# Fitting a minibinder to a restriction endonuclease from Novacetimonas

The site on this Novacetimonas restriction endonuclease poses a mixed chemical problem. One strand offers backbone groups for hydrogen bonding, neighbouring strands display a largely aliphatic surface, and the flanking helices carry lysine and arginine. A binder has to cover the nonpolar surface while keeping the polar groups around it satisfied.

Target sequence, possibly a single domain of the enzyme: MGEKRKQTSSKTEVHNEPAIEVKSNKVTLTVLNDTIRKKESVGAELIAIVSTQGFTKPAREEAKKRNISVAVIPEAVIIEHRKDREKDKK

Starting minibinder, 87 residues: SRLERLERRVLAQMRRDENGRLVPPDPVRLGGIEIEPNLPPSAYAGDPPEAVARRILEMARFMREAARREGGLAADVAEQFEAALNQ

The two are predicted to dock like this:
């Protein structure tokens, strides 16, 4: 996927690259805030975060306030899919 | 088309708010993935429900591509998004 968002020079919000983060742990408010800061430190803006363990209620509320999309994919689903891929790899 | 099928699946999950407007639920479900879009109200301003559904699908595609770039466990996440976006 190439860059989906066109940058225009007229907006200050545009110079941060959109970023998405994947977590294998439950996302608490502290984890979310640390992730936001980490992405900002490299010139990105966190727009979405994916967890295989889910989100605490405070983390979901903060993501909603900041317009950060959240997604949950249960780890069991990932493990089962990986096994199916190994069978198909031949 | 596959995009039209995915749009119908998202549209079928929409609910009506107190003003009768179709809005996405929290969460939207795509295969084994649950997505809370958390879009700002301006993302819905004047748009028909089909455009809102396409925006949610676009976010799912962004999640897939970002997960691919990260590799490792994130590559498995990208495979799940791909599976969901193909069904």
């Amino acid at each position: 996927m190439g860059e989906k968002r066109k940058q225009t020079s007229s907006k200050t919000e545009v110079h941060n690259e959109p970023a998405i983060e994947v977590k294998s742990n439950k996302v608490t408010l502290t984890v979310l805030n640390d992730t936001i800061r980490k992405k900002e430190s490299v010139g990105a803006e966190l727009i979405a975060i994916v967890s295989t363990q889910g989100f605490t209620k405070p983390a979901r509320e903060e993501a909603k306030k900041r317009n950060i999309s959240v997604a949950v994919i249960p780890e069991a689903v990932i493990i089962e899919h990986r096994k199916d891929r190994e069978k198909d790899k031949k | 088309s596959r995009l039209e099928r995915l749009e119908r699946r998202v549209l079928a999950q929409m609910r009506r708010d107190e003003n009768g407007r179709l809005v996405p639920p929290d969460p939207v479900r795509l295969g084994g993935i649950e997505i809370e879009p958390n879009l700002p109200p301006s993302a819905y301003a004047g748009d028909p429900p089909e455009a809102v559904a396409r925006r949610i699908l676009e976010m799912a595609r962004f999640m897939r591509e970002a997960a691919r770039r990260e590799g490792g466990l994130a590559a498995d996440v990208a495979e799940q998004f791909e599976a969901a976006l193909n069904q």

All structures and outcomes here are computed, so each verdict reflects a model's prediction and none rests on an experiment.

At the start, binder E34 and E36 pair their backbones with target V72 and V70. The binder's third helix lies over target I20 and its neighbours, and the fourth reaches from target V22 to R85. Each mutant is made from the template, the best design so far, and its replacements are kept only if it outperforms that template.

## I35R/N38L

In terms of predicted binding, I35R/N38L makes the binder far inferior to the template. Binder I35, in the pairing strand, grazes target V70 and A71, while loop residue N38 rests against target K64 and N67 and hydrogen-bonds to the I68 backbone. The mutant cannot be placed reliably. A charge beside nonpolar residues or the loss of the amide could be responsible.

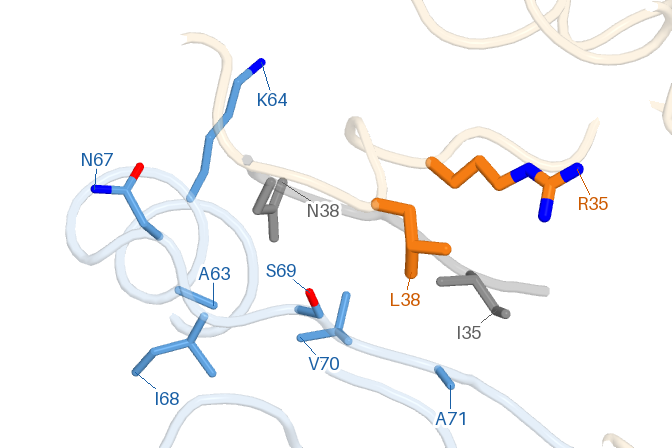
I35R/N38L overlaid on the template's pose near target K64 and N67 to A71, with old side chains gray, new ones orange and target residues blue. Each close-up shows one of several predicted models, with close polar atoms joined by dashes; the text goes by what most predictions agree on, which may be fewer bonds.

## F62V

Introducing F62V leaves the predicted affinity about where it is. In the third helix, F62 lies against target I20, whereas the smaller valine meets P18. Binder L73 and V77 pick up target V22 and V50, but binder M63 loses V50 and A71. The gains and losses appear to cancel.

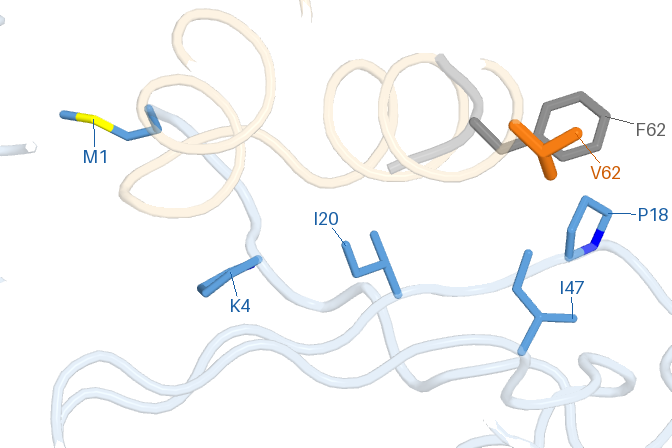
F62V with target P18, I20 and I47.

## P37L/E79T

The computed binding verdict for P37L/E79T is no real change. Binder P37 makes a backbone hydrogen bond to target S69. Leucine only brushes that serine, but binder N38 takes over the bond. In the fourth helix, T79 contacts target H81 where E79 contacts R85. Both positions seem able to trade partners.

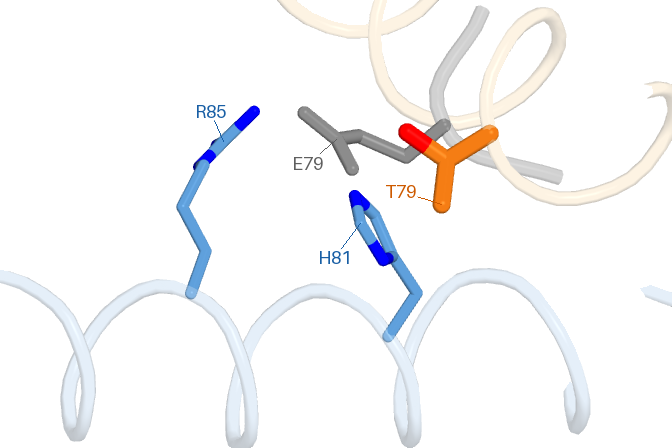
E79T with target H81 and R85.

## D26N/N38E

Put simply, D26N/N38E is predicted to make the binder stick far less tightly. No dependable pose emerges. Asparagine lacks the charge for binder D26's salt bridge with target K64, and glutamate cannot donate N38's hydrogen bond to the target I68 backbone. Both mutants that replace N38 fare badly, which implicates it, although each carries a second replacement.

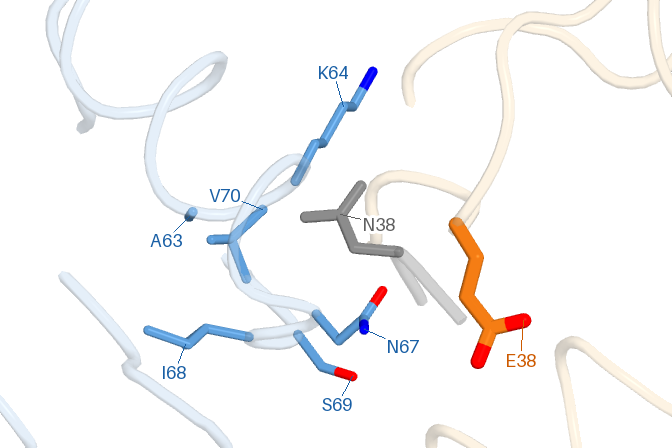
N38E with target A63, K64 and N67 to V70.

## I33D/A66G

I33D/A66G leaves a much weaker binder in the prediction, with no well-defined position on the target. In the template, binder I33 covers target I73 and binder A66 touches target I20. Aspartate brings charge to one hydrophobic contact, while glycine removes the other and tends to loosen a helix. Either could account for the loss.

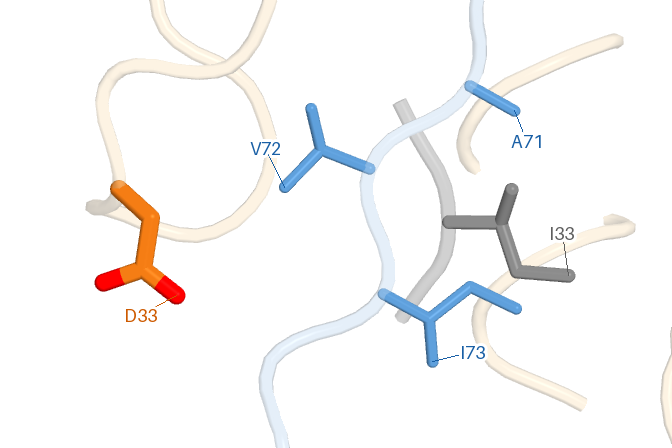
I33D overlaid on the template's pose beside target A71, V72 and I73.

## I35L/L73M

For binding the target, I35L/L73M is modelled as on par with the template. Binder L35 still sits lightly against target V70 and A71, now also S69, and binder M73 keeps leucine's contact with target S24. Both replacements conserve size and nonpolar character, which probably explains the tolerance.

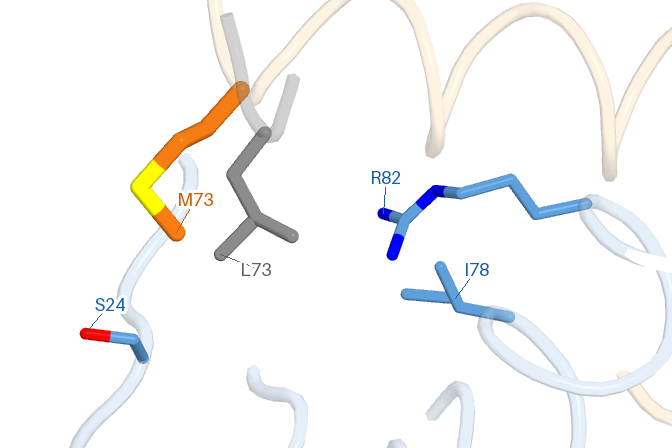
L73M with target S24, I78 and R82.

## I35D

Introducing I35D sharply lowers the predicted affinity. The model no longer settles on a pose, even though binder I35 makes only slight contact with target V70 and A71. With leucine tolerated and the arginine mutant also poor, this position appears to need a hydrophobic side chain, perhaps to support the binder's own strand.

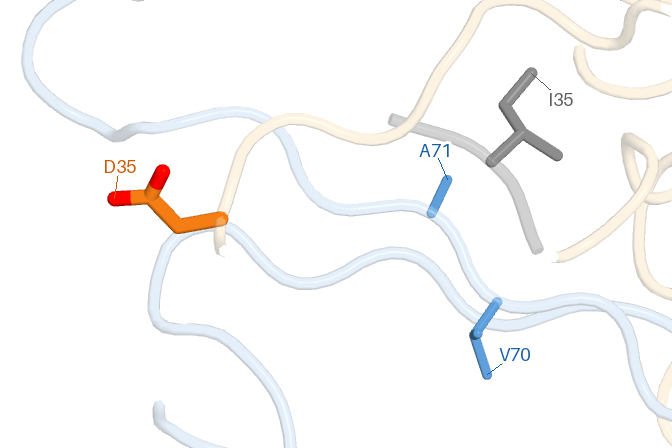
I35D overlaid on the template's pose beside target V70 and A71.

## E34N

With E34N, the predicted binding holds steady. Binder N34 makes the same backbone-to-backbone hydrogen bond with target V72 as the glutamate. Since that bond uses no side-chain atoms, the charge here seems dispensable.

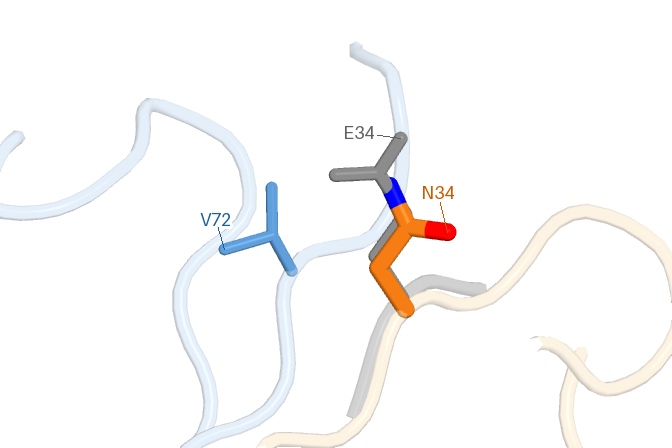
E34N with target V72.

## A83D

A83D is expected to let the binder stick just as before. Binder A83, in the fourth helix, has no consistent target partner, and aspartate merely skims target H81. The position is probably too peripheral for this replacement to matter.

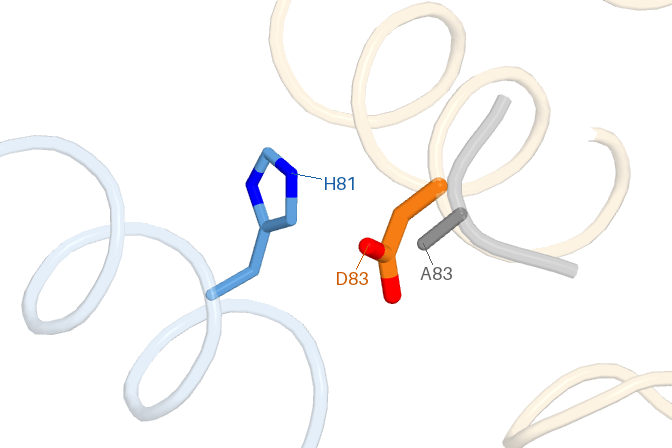
A83D with target H81.

## P37V

P37V leaves an equally good binder by prediction. As with leucine at this position, the backbone hydrogen bond to target S69 passes to binder N38. The loop apparently accommodates an aliphatic substitute for proline, and the template is still the starting design.

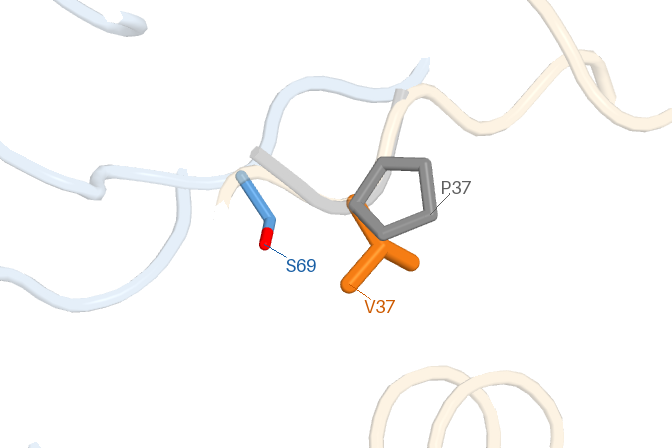
P37V with target S69.

## E70L

In predicted binding, E70L makes the binder superior to the template. Binder E70, in the third helix, sits close to target E21, so two negative charges face each other. Leucine removes that pairing and lightly touches target I20 and V22, while binder F62 gains target P18 and binder L73 gains V22 and T52. Relief of repulsion plausibly lets the helices seat better. This mutant becomes the template.

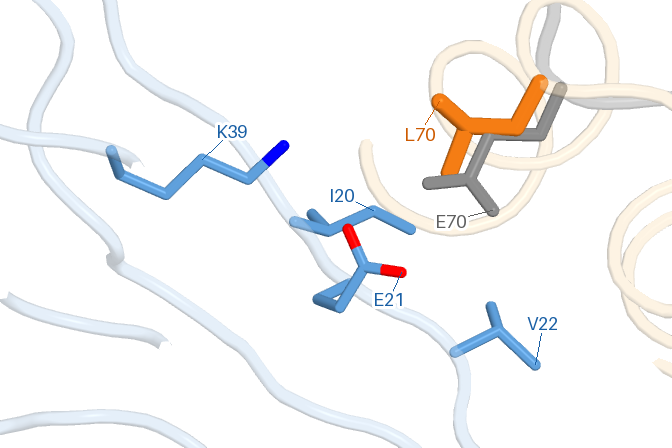
E70L with target I20, E21, V22 and K39.

## P37R/A74Y

Introducing P37R/A74Y greatly reduces the computed affinity. The template has binder P37 bonded to target S69 and binder A74 against target V22, but the mutant has no trustworthy pose. Tyrosine may be too large for the alanine's space, or arginine may be unwelcome near the target's basic helix. The pair does not separate these possibilities.

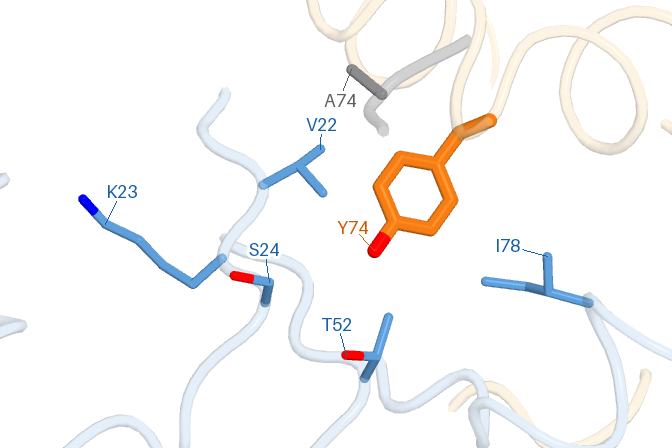
A74Y overlaid on the template's pose near target V22, K23, S24, T52 and I78.

## E34D/Q80L

The predicted verdict for E34D/Q80L is improved binding. Binder D34 preserves the backbone bond to target V72. In the fourth helix, L80 keeps glutamine's contacts with target V77, I78 and H81, though not I73, and binder L70 settles onto target I20. Leucine suits this largely nonpolar patch and is the likelier contributor, but neither replacement is tested alone. Both enter the template.

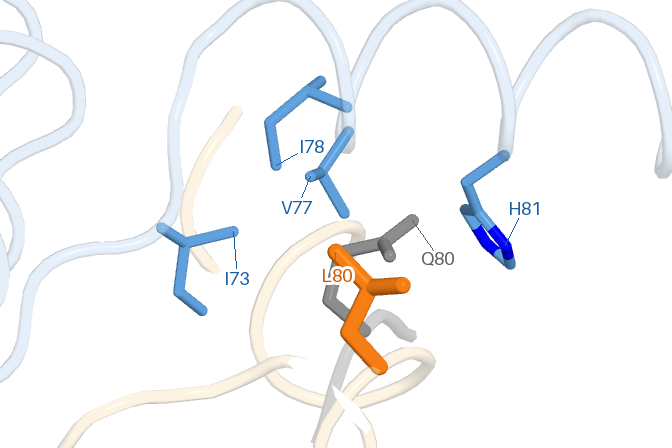
Q80L with target I73, V77, I78 and H81.

## E36K/L73K

In short, E36K/L73K is predicted to make the binder stick much less tightly. Binder K36 retains the backbone bond to target V70 but brings a positive charge close to target R60. Binder K73 gives up leucine's hold on target V22 and S24, and nearby A74 and D76 lose target V22 and I78. Repulsion and lost packing may both contribute.

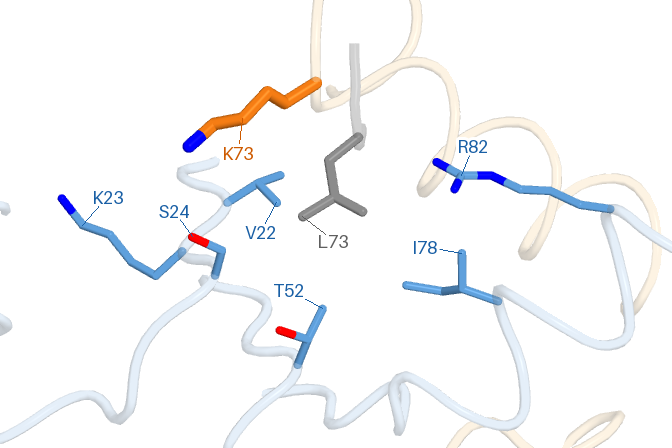
L73K with target V22, K23, S24, T52, I78 and R82.

## L80Y

L80Y leaves a far weaker binder in the model. Tyrosine keeps target V77 and H81 but exchanges I78 for I73. Elsewhere, binder D76 loses its salt bridge to target R85, binder V77 leaves target V50, and binder L70 leaves target I20. The bulky ring probably shifts the fourth helix out of its fit.

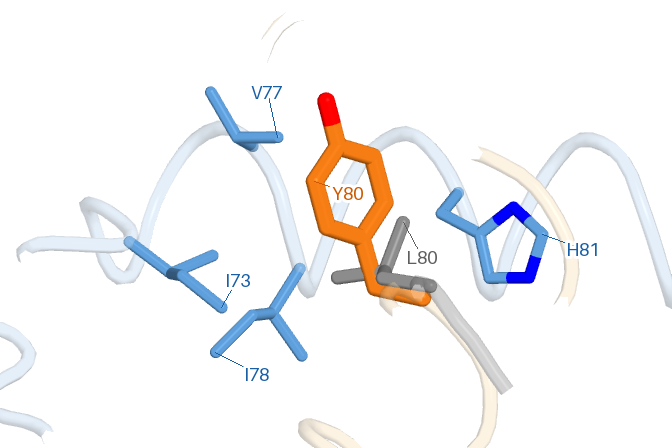
L80Y with target I73, V77, I78 and H81.

## A66L

As a modelled partner for the target, the A66L mutant is superior to the template. Binder A66 reaches only target I20, whereas leucine spans P18, A19, I20 and I47. Binder M63 and A67 also gain I20 as F62 relinquishes it. The larger side chain seems to fill unused hydrophobic space, and A66L is carried forward.

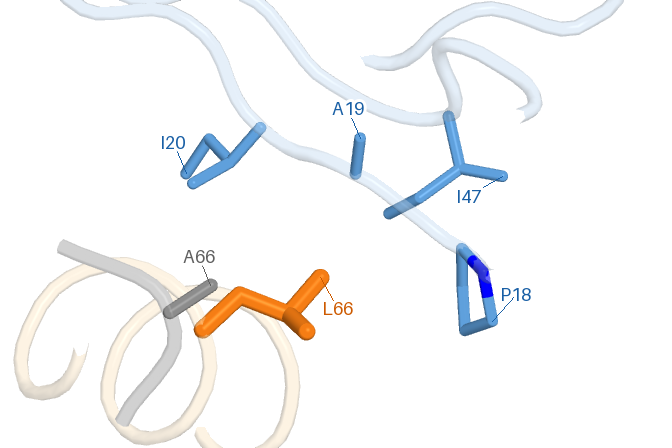
A66L with target P18, A19, I20 and I47.

## P37F/L73K

Introducing P37F/L73K lowers the predicted affinity. Binder F37 lacks proline's bond to target S69 and only grazes it. Binder L73 covers target V22, S24 and I78, but lysine retains just a faint contact with S24, and binder A74 again loses target V22. This repeated pattern points to L73K, although phenylalanine may share the cost.

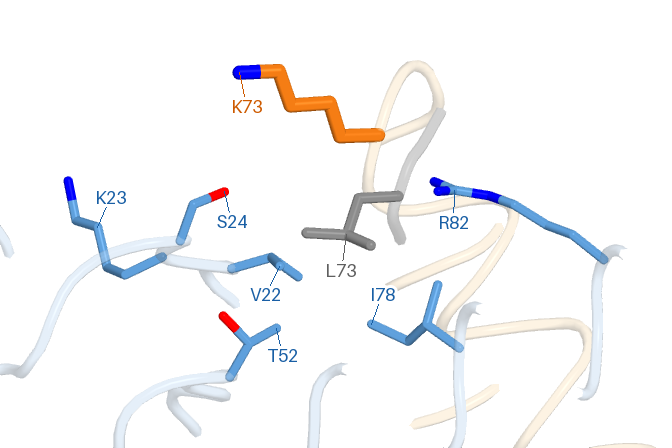
L73K with target V22, K23, S24, T52, I78 and R82.

## M59F

With M59F, the computed binding worsens. Phenylalanine keeps binder M59's contact with target S69 and adds I47, so the contacts do not explain the decline. A rigid ring may simply fit this part of the third helix less well than flexible methionine.

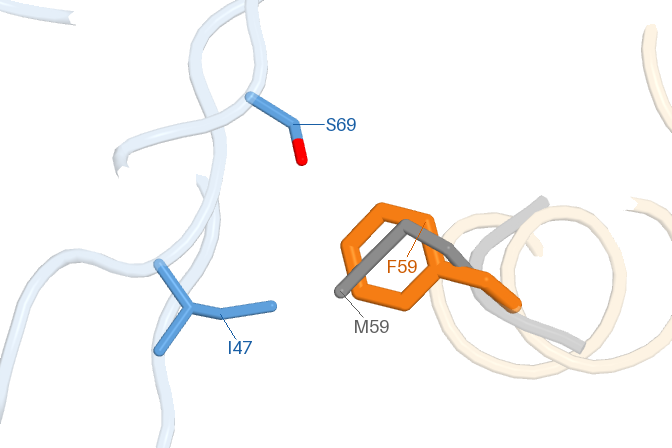
M59F with target I47 and S69.

## F62V in the A66L template

Put simply, F62V is now predicted to make the binder stick more tightly. Binder F62 contacts target P18 and I47, while valine lies along P18, A19 and I20, displacing binder L66 from the latter two. Binder R55 gains hydrogen bonds to target S69 and the backbones of I47 and N67. The same replacement is neutral in the starting design, so its value appears to depend on the intervening changes, perhaps the bulkier L66 one helical turn away. This mutant becomes the template.

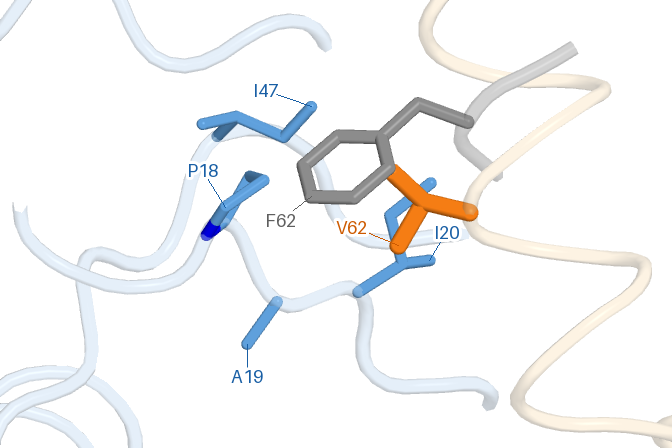
F62V with target P18, A19, I20 and I47, the old binder overlaid on the new pose.

## The resulting design

The best design combines E34D, F62V, A66L, E70L and Q80L. Its interface is modelled with confidence, and it is predicted to bind far better than the starting design.

Final sequence: SRLERLERRVLAQMRRDENGRLVPPDPVRLGGIDIEPNLPPSAYAGDPPEAVARRILEMARVMRELARRLGGLAADVAELFEAALNQ

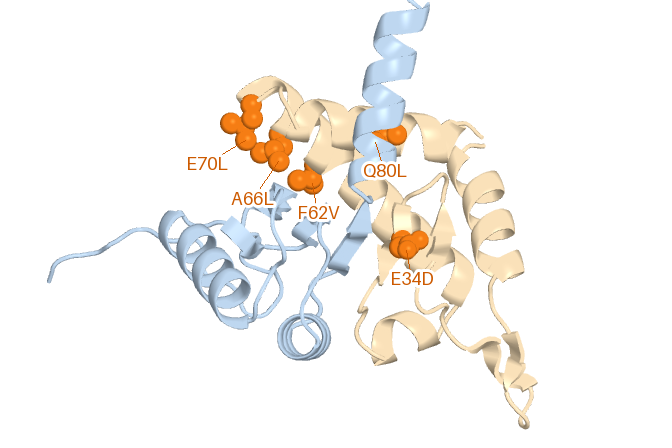
The whole final complex, with the target pale blue, the binder pale orange and side chains that differ from the start as orange spheres.

## What the predictions favor

The predictions favor a binder strand paired with target V70 and V72. Binder position 34 works through its backbone and accepts glutamate, asparagine or aspartate, while position 35 calls for an aliphatic side chain. I33 and N38 are prudent to keep, as is E36, which finally forms a salt bridge with target R60. The evidence for those three comes from double mutants.

Over the target's nonpolar strands, aliphatic side chains of matched size do best. Binder M59, V62 and M63 cover target I20 and its neighbours, and L73 and V77 cover target V22. Leucines at binder positions 66 and 70 each improve predicted binding when introduced, though neither is a prominent contact in the final model. Binder L80 fits target V77, I78 and H81. At the rim, binder R55 supplies hydrogen bonds, and D76 and E79 complement the target's R82 and R85.

The predictions disfavor charge at binder position 35, like charges facing target E21 or R60, and probably lysine at binder position 73. They also disfavor phenylalanine at binder position 59, tyrosine at 80 and possibly tyrosine at 74, so hydrophobic bulk seems to help only where there is room for it.